The binder covers a mostly helical face of its target, the C-terminal domain of a Spo0A sporulation initiation factor from Erysipelotrichales, along with some neighbouring loops. It is an 86-residue minibinder that meets this surface mainly through its first helix.

Target: MEKEIERKSLYRRVTCELHKIGTPAHIKGHNYLRTAIIKMYEDATYHGNMMKRLYPDVADEYETNVSCVERGIRNAIEVAWSRGNLAILEEIFGNTISYSKTKPTNSEFIAMIVDRLKLEDLE

Starting binder: DDDDDDDDEEEDEDNKRLSFALMARSLFLDEVKEYRKTGDKKKLLKFLIKQIKKIEKYLRKNRKHPHPRVVRLYKMVKKTYKKLIQ

A model of the two together, with the target as the first chain:
């Protein structure tokens, strides 16, 4: 019960972060991205294991394949990076990748959102 | 060809180093959060010592081009360790 309440709270927080950034809520990639962020938040060993663990686990949850998950997440990130809230993107990514201002990889994007959530936990 | 035999599967050496830095930071933040909830100093101290050893091993292996995020994490972990033992 306590674990279930914490997970519902996390789901809401991730959804809020994605809305702030400007990730479209109606595309498949939004759901894949939210699930990927939640999984990585709950188990840091997903980091660096995108193809071997994260994408397959998300794909299993949505009864789809790894290619669909990877492409969907990439598309959602591209939309967020190209038309999202610049101030929020700089707040989240500026301290880690601001010098290049290049679009982050799927792994970087997910990891930075996880980092933001965990920092909020400490505030 | 043999100079890449370290299984640098990812062409991006920066991505591999970044993955290490981000995972290590995530684990560190988890342990700090747990410490704030439980007050268990011993657990956090044990984790910090272990993490310092892992980061120092990484830095020895990557002397030429250590990722800046790993360097920043190292400083943060050491600062937390010093604060904890005061």
């Amino acid at each position: 019960m306590e674990k279930e309440i914490e997970r519902k709270s996390l789901y809401r927080r991730v959804t809020c972060e994605l809305h702030k950034i400007g990730t479209p809520a109606h595309i498949k990639g939004h759901n894949y991205l939210r699930t990927a962020i939640i999984k990585m938040y709950e188990d840091a060993t997903y980091h660096g294991n995108m193809m071997k663990r994260l994408y397959p686990d998300v794909a299993d949850e949505y009864e789809t394949n790894v290619s669909c998950v990877e492409r969907g997440i990439r598309n959602a990130i591209e939309v967020a990076w190209s038309r999202g809230n610049l101030a929020i993107l700089e707040e989240i990514f500026g301290n880690t990748i601001s010098y290049s201002k290049t679009k982050p990889t799927n792994s970087e994007f997910i990891a930075m959102i996880v980092d933001r959530l965990k920092l909020e936990d400490l505030e | 060809d043999d100079d890449d035999d370290d299984d640098d599967e990812e062409e991006d050496e920066d991505n591999k180093r970044l993955s290490f830095a981000l995972m290590a930071r995530s684990l560190f933040l988890d342990e700090v959060k747990e410490y704030r909830k439980t007050g268990d100093k011993k657990k956090l101290l044990k984790f910090l010592i272990k993490q310092i050893k892992k980061i120092e091993k990484y830095l020895r292996k990557n002397r030429k081009h250590p990722h800046p995020r790993v360097v920043r994490l190292y400083k943060m972990v050491k600062k937390t360790y010093k604060k904890l033992i005061q």

All structures and effects here are computed predictions, not measurements. Each step changes the template, meaning the best design so far, and is compared with it. Changed residues always belong to the binder, and the residues they touch belong to the target.

## Step 1

Q: Asparagine 15 grazes Thr105, leucine 27 rests on Ala44, and arginine 69, in the third helix, hydrogen-bonds to Thr96. Any predicted binding penalty from asparagine 15 to methionine, leucine 27 to alanine and arginine 69 to tyrosine?

A: Yes, a large one, so the starting design remains the template. No reliable pose emerges. Alanine's shorter reach or tyrosine's rigid ring could be responsible.

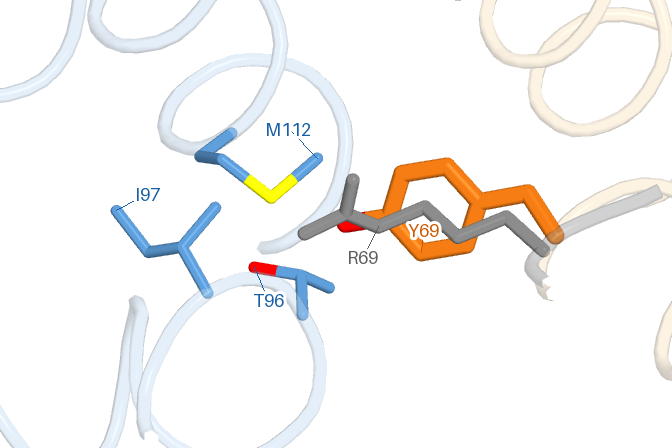
Arginine 69 to tyrosine, overlaid on the template near Thr96 and Ile97, with the old side chain gray, the new one orange and target residues blue. These views use one predicted model apiece and draw its polar contacts as dashes; the description keeps to bonds found in a majority of the models.

## Step 2

Q: Asparagine 15 skims Thr105, serine 19 skims His47, Gly48 and Ser107, and aspartate 30 forms a salt bridge with Lys118. True or false: asparagine 15 to tyrosine, serine 19 to asparagine and aspartate 30 to glutamine would boost predicted affinity.

A: False; it falls sharply, and the binder's placement becomes uncertain. Neutral glutamine cannot form the salt bridge, which may contribute.

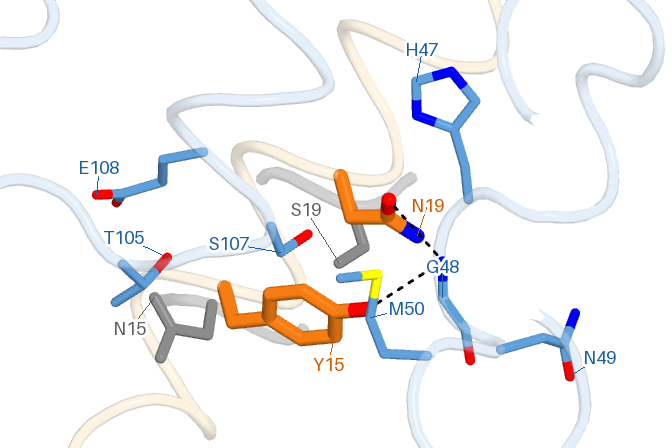
Asparagine 15 to tyrosine and serine 19 to asparagine, near Thr105, Ser107 and Glu108.

## Step 3

Q: Leucine 22 contacts His47, Ala111 and Met112. Lysine 33 pairs with Glu6 and Asp121 and hydrogen-bonds to Tyr41, while arginine 36 bonds to Leu122's backbone. Keep, cut or indifferent: leucine 22 to phenylalanine, lysine 33 to glutamate and arginine 36 to glutamine?

A: Cut; predicted binding is far worse, with no dependable pose. Putting a negative charge beside two target acids is a likely cause, though not an isolated one.

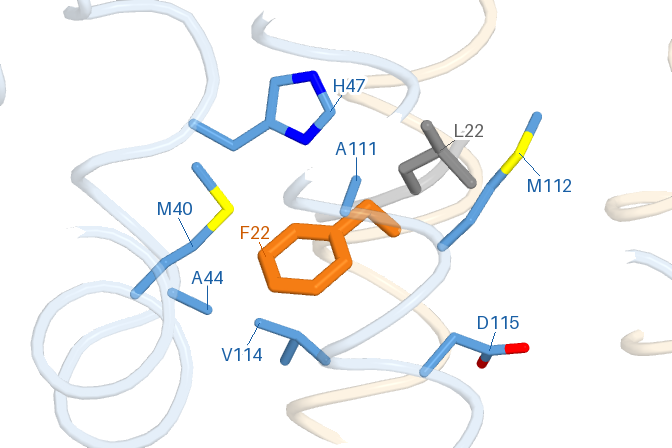
Leucine 22 to phenylalanine, near His47, Ala111 and Met112.

## Step 4

Q: Methionine 23 touches Ala44 and His47, serine 26 hydrogen-bonds to Lys118, and leucine 29 lies against Lys118 and Leu119. Which way do methionine 23 to valine, serine 26 to glutamate and leucine 29 to asparagine push predicted binding?

A: Steeply downward, leaving the complex unresolved. Two nonpolar contacts shrink or turn polar, and glutamate may be too large for serine's place.

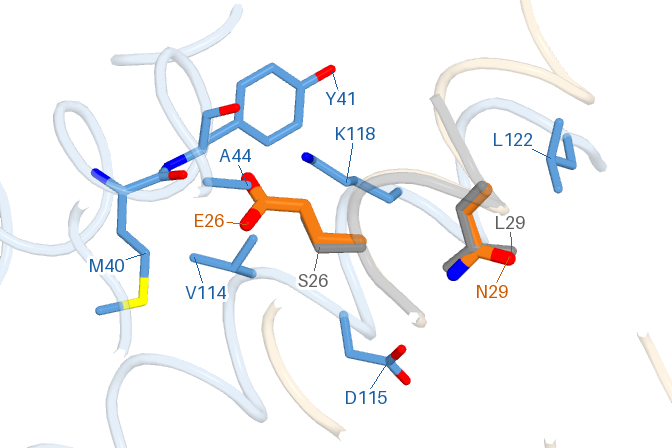
Serine 26 to glutamate and leucine 29 to asparagine, overlaid near Asp115 and Lys118.

## Step 5

Q: Serine 19 has only glancing contacts, leucine 29 meets Lys118 and Leu119, and arginine 69 bonds to Thr96. Are serine 19 to leucine, leucine 29 to phenylalanine and arginine 69 to methionine predicted to strengthen or weaken binding?

A: To strengthen it greatly, and this becomes the template. The new leucine lies against Ser107 and Glu108, phenylalanine reaches Leu122 as well, and methionine still touches Thr96 without the hydrogen bond. The pose shifts: binder Asn15 gains Glu108, while binder Met23 and Leu27 leave Ala44. Burying more nonpolar surface probably helps, but the three changes share the credit.

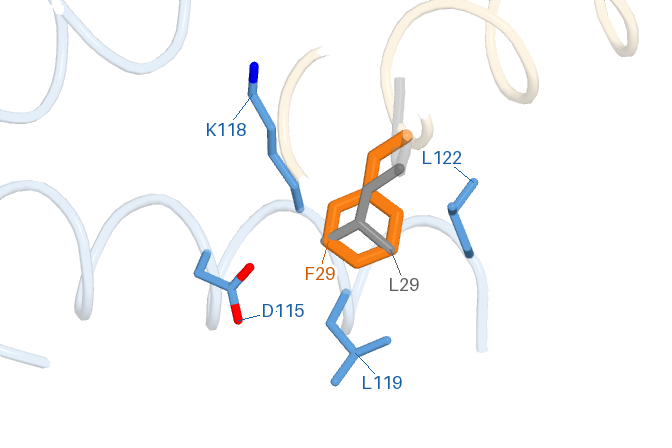
Leucine 29 to phenylalanine, beside Lys118, Leu119 and Leu122.

## Step 6

Q: Methionine 23 now touches only His47; aspartate 6 and lysine 78 have no lasting contacts. How do aspartate 6 to phenylalanine, methionine 23 to phenylalanine and lysine 78 to methionine affect predicted target engagement?

A: It is probably stronger, and all three enter the template. The ring at 23 spans His47 and Ala44, although binder Leu18 loses Met112. That broader cover is the likeliest reason, since the other two positions still make no steady contact.

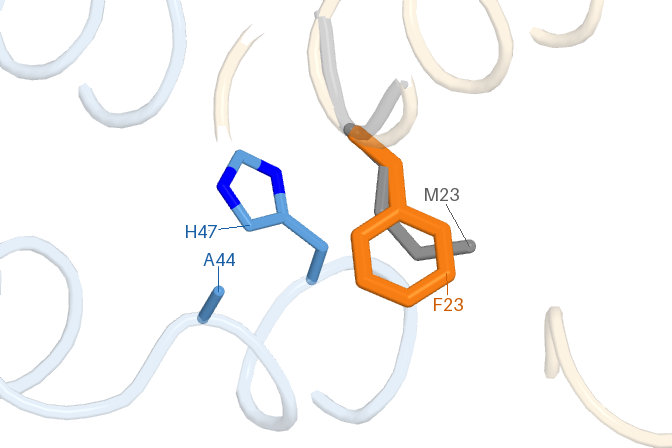
Methionine 23 to phenylalanine, beside Ala44 and His47.

## Step 7

Q: Aspartate 8 has no steady partner, glutamate 11 brushes Thr105 and Ser107, and asparagine 15 rests on Glu108. Any predicted penalty from aspartate 8 to asparagine, glutamate 11 to leucine and asparagine 15 to serine?

A: None, and no bonus either, so the template stands. Serine hydrogen-bonds to Glu108, leucine just brushes Thr105, and position 8 stays free. One small polar residue seems to stand in for another.

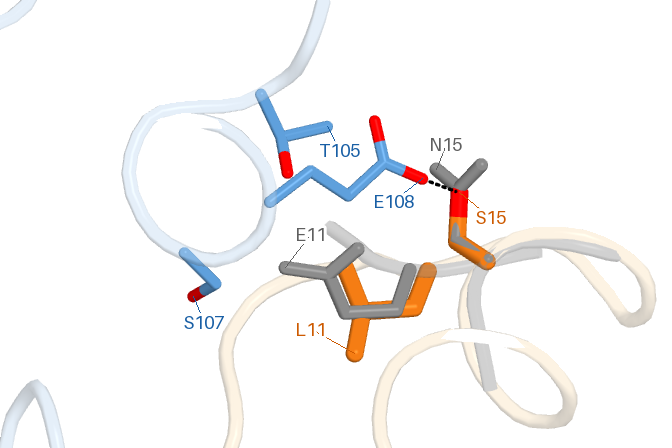
Asparagine 15 to serine and glutamate 11 to leucine, near Thr105, Ser107 and Glu108.

## Step 8

Q: Leucine 19 covers Ser107 and Glu108; leucine 22 covers Ala111, Met112 and Asp115; phenylalanine 29 covers Lys118, Leu119 and Leu122. True or false: leucine 19 to tyrosine, leucine 22 to glutamine and phenylalanine 29 to histidine would raise predicted affinity.

A: False; it drops heavily, and no convincing pose remains. All three bring polar groups into packed positions, where shedding water is probably costly.

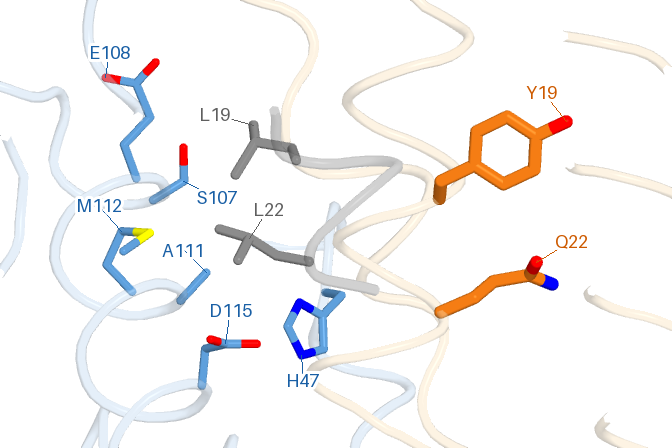
Leucine 19 to tyrosine and leucine 22 to glutamine, overlaid near Glu108, Ala111 and Met112.

## Step 9

Q: Aspartate 14 has no regular contact, phenylalanine 23 spans Ala44 and His47, and valine 32 touches Leu122. What is the call on aspartate 14 to leucine, phenylalanine 23 to methionine and valine 32 to aspartate?

A: Cut; modelled binding is much worse, and the pose is unreliable. Earlier templates tolerate methionine 23, so suspicion falls more on the charge placed against nonpolar Leu122.

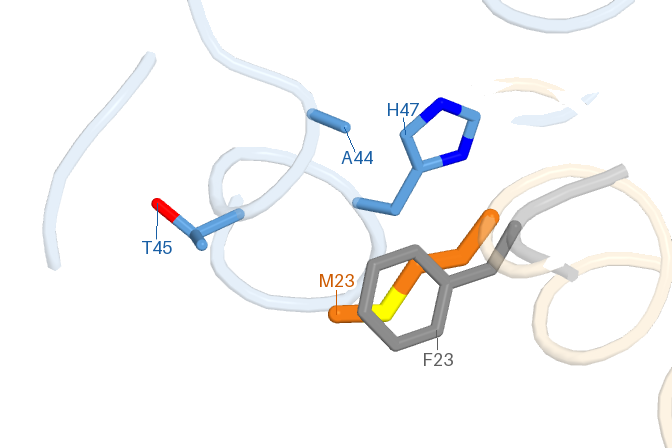
Phenylalanine 23 to methionine, near Ala44 and His47.

## Step 10

Q: Glutamate 11 skims Thr105 and Ser107, serine 26 touches His47 and bonds to Lys118, and phenylalanine 29 covers Lys118, Leu119 and Leu122. In which direction do glutamate 11 to asparagine, serine 26 to arginine and phenylalanine 29 to histidine move predicted binding?

A: Far downward, without a trustworthy pose. Arginine may crowd the site and repel Lys118, while histidine offers a smaller, more polar ring.

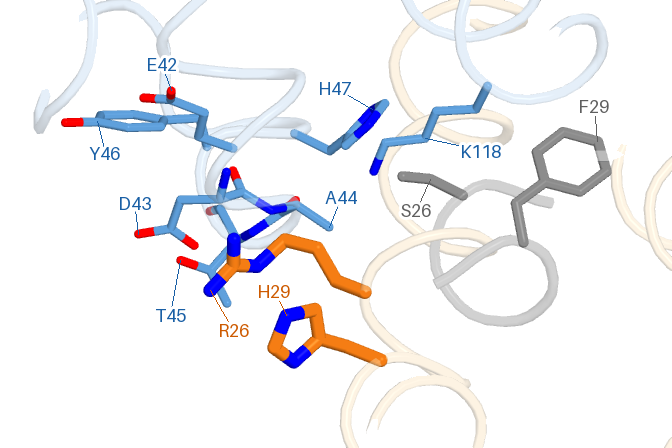
Serine 26 to arginine and phenylalanine 29 to histidine, overlaid near His47 and Lys118.

## Step 11

Q: Asparagine 15 and leucine 19 both meet Glu108, the leucine also meets Ser107, and methionine 69 touches Thr96. Should asparagine 15 to aspartate, leucine 19 to serine and methionine 69 to valine strengthen or weaken predicted binding?

A: Weaken it greatly. In a shifted pose, aspartate sits near the like charge of Glu108, serine only grazes Gly48, and valine keeps Thr96. Repulsion and lost packing plausibly add up.

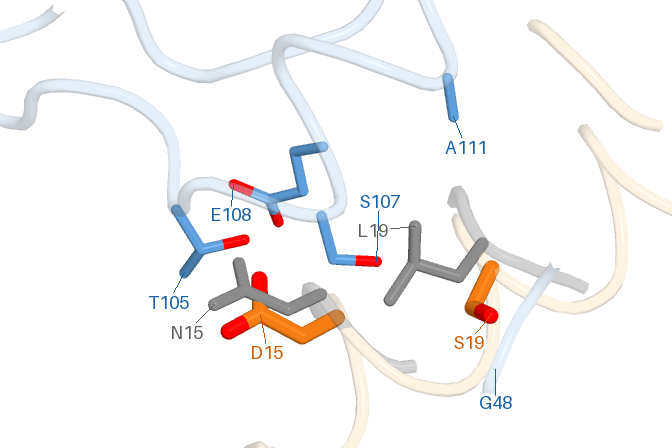
Asparagine 15 to aspartate and leucine 19 to serine, near Gly48, Ser107 and Glu108.

## Step 12

Q: Aspartate 8 lacks a partner, phenylalanine 29 lies on Lys118, Leu119 and Leu122, and arginine 36 holds Leu122's backbone. Predict the consequence of aspartate 8 to tyrosine, phenylalanine 29 to glutamate and arginine 36 to isoleucine.

A: Probably much weaker engagement, with no clear placement. Glutamate suits the target's leucines poorly, and isoleucine's side chain cannot donate a hydrogen bond.

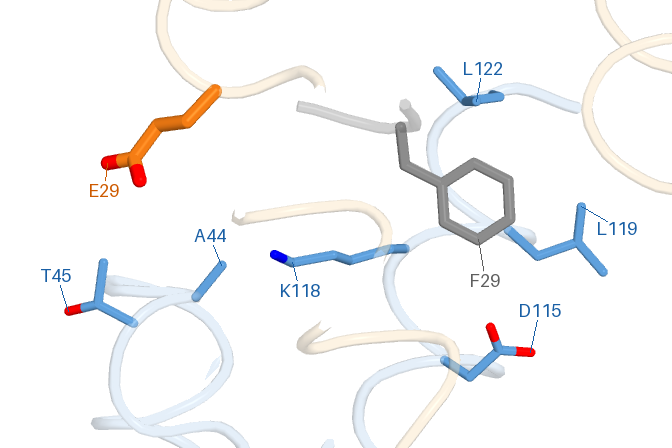
Phenylalanine 29 to glutamate, overlaid near Lys118, Leu119 and Leu122.

## Step 13

Q: Arginine 25 forms a salt bridge with Asp115, arginine 36 bonds to Leu122, and methionine 69 rests on Thr96. Any expected binding penalty from arginine 25 to histidine, arginine 36 to isoleucine and methionine 69 to histidine?

A: Yes, a severe one, and the pose is left in doubt. Shorter, mostly neutral histidine is probably a poor partner for Asp115, and the bond to Leu122 is again forfeited.

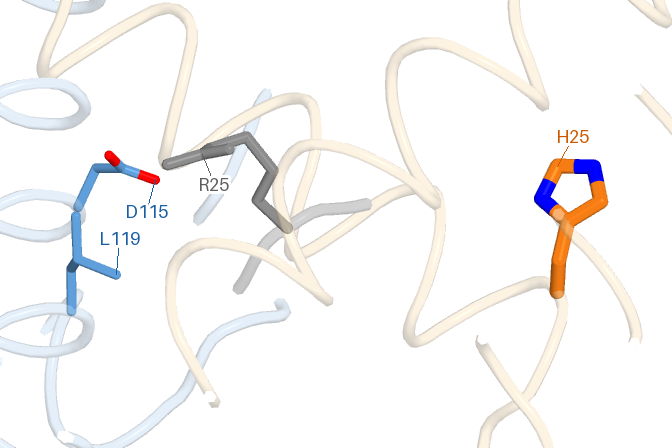
Arginine 25 to histidine, overlaid near Asp115 and Leu119.

## Step 14

Q: Aspartate 7 has no stable contact, leucine 22 sits on Ala111, Met112 and Asp115, and serine 26 meets His47 and Lys118. True or false: aspartate 7 to alanine, leucine 22 to phenylalanine and serine 26 to lysine would lift predicted affinity.

A: False; it plunges, and no pose is credible. Both interface changes add bulk, suggesting limited room, and lysine may also repel Lys118.

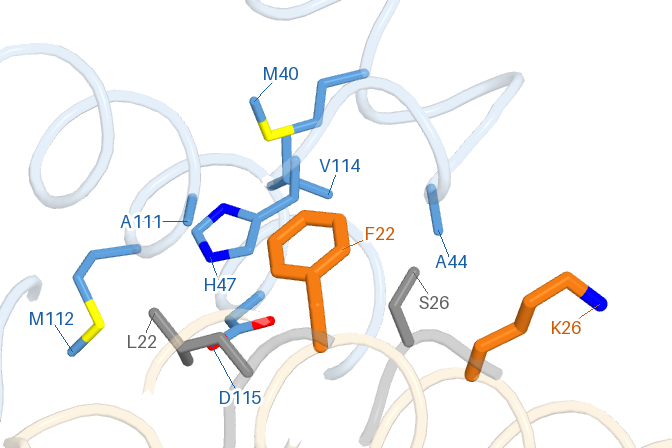
Leucine 22 to phenylalanine and serine 26 to lysine, near His47, Ala111 and Asp115.

## Step 15

Q: Leucine 22 contacts Ala111, Met112 and Asp115, arginine 25 pairs with Asp115, and arginine 36 bonds to Leu122. Keep, cut or indifferent: leucine 22 to proline, arginine 25 to valine and arginine 36 to asparagine?

A: Cut; computed binding worsens greatly. The binder shifts, with proline on Glu108, valine against Asp115 and Leu119, and asparagine without a steady partner. New backbone bonds to Thr96 and Ser98 apparently cannot offset the lost salt bridge and packing, and proline may distort the helix.

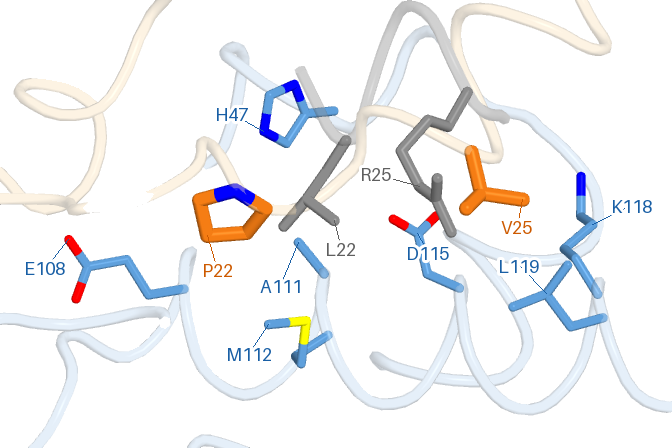
Leucine 22 to proline and arginine 25 to valine, near Glu108, Asp115 and Leu119.

## Step 16

Q: Aspartates 7 and 14 have no lasting contacts, and glutamate 11 grazes Thr105 and Ser107. Where do aspartate 7 to asparagine, glutamate 11 to isoleucine and aspartate 14 to glutamate push predicted binding?

A: Nowhere; it stays about level, and the template is retained. Asparagine brushes Met51, and the others make no steady contact. These positions appear peripheral.

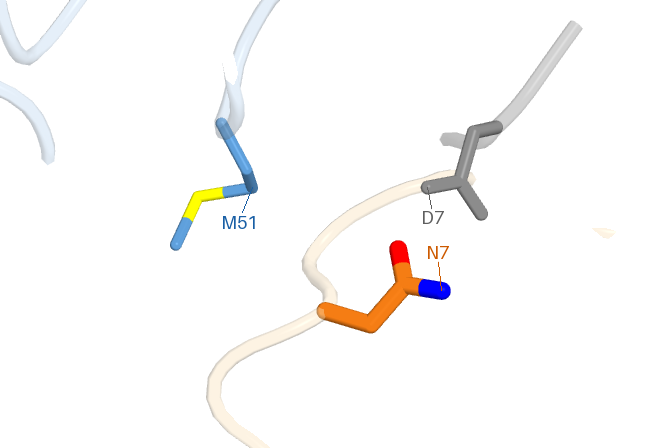
Aspartate 7 to asparagine near Met51, with the template overlaid on the new pose.

## Step 17

Q: Aspartate 5 skims Gly48 and Asn49, leucine 18 lies against Thr96 and Glu108, and aspartate 30 pairs with Lys118. Are aspartate 5 to glutamate, leucine 18 to glutamate and aspartate 30 to glutamate predicted to strengthen or weaken binding?

A: To weaken it greatly, with no settled pose. Two changes preserve charge, so the likeliest cause is at 18, where an acid replaces nonpolar packing beside Glu108.

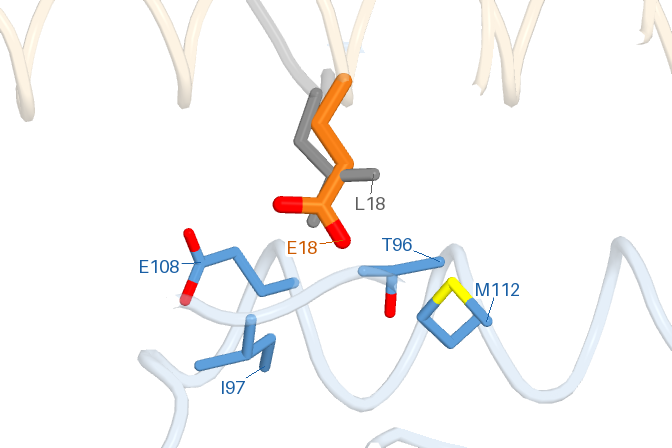
Leucine 18 to glutamate, overlaid near Thr96, Glu108 and Met112.

## What the target wants

The best design comes from step 6 and carries the changes of steps 5 and 6. Its modelled interface is confident, and its predicted binding is far better than the starting design's.

Final binder: DDDDDFDDEEEDEDNKRLLFALFARSLFFDEVKEYRKTGDKKKLLKFLIKQIKKIEKYLRKNRKHPHPMVVRLYKMVMKTYKKLIQ

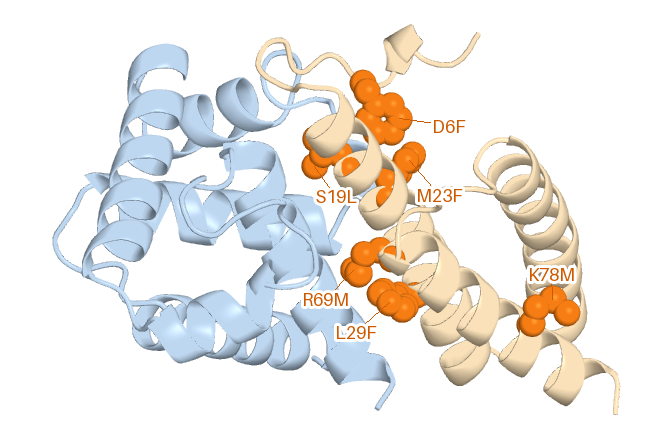
The final complex, with the target pale blue, the binder pale orange and the changed side chains as orange spheres.

Because changes always come in threes, preferences at single positions are inferences. The predictions favor a nonpolar stripe along the binder's first helix: leucines 18 and 19 around the target's Glu108, leucine 22 on Ala111 and Met112, phenylalanine 23 on Ala44 and His47, and phenylalanine 29 and valine 32 toward Leu122. From the third helix, methionine 69 touches Thr96.

They also favor keeping the binder's polar contacts: arginine 25 with Asp115, a small serine 26 and aspartate 30 with Lys118, lysine 33 with Glu6 and Asp121, and arginine 36 with Leu122's backbone. Position 15 accepts asparagine or serine, and positions 7, 8, 11 and 14 tolerate some variation.

The predictions argue against polar or charged replacements in the stripe, acids facing the target's acids, extra bulk at binder positions 22 and 26, and proline within the contact helix.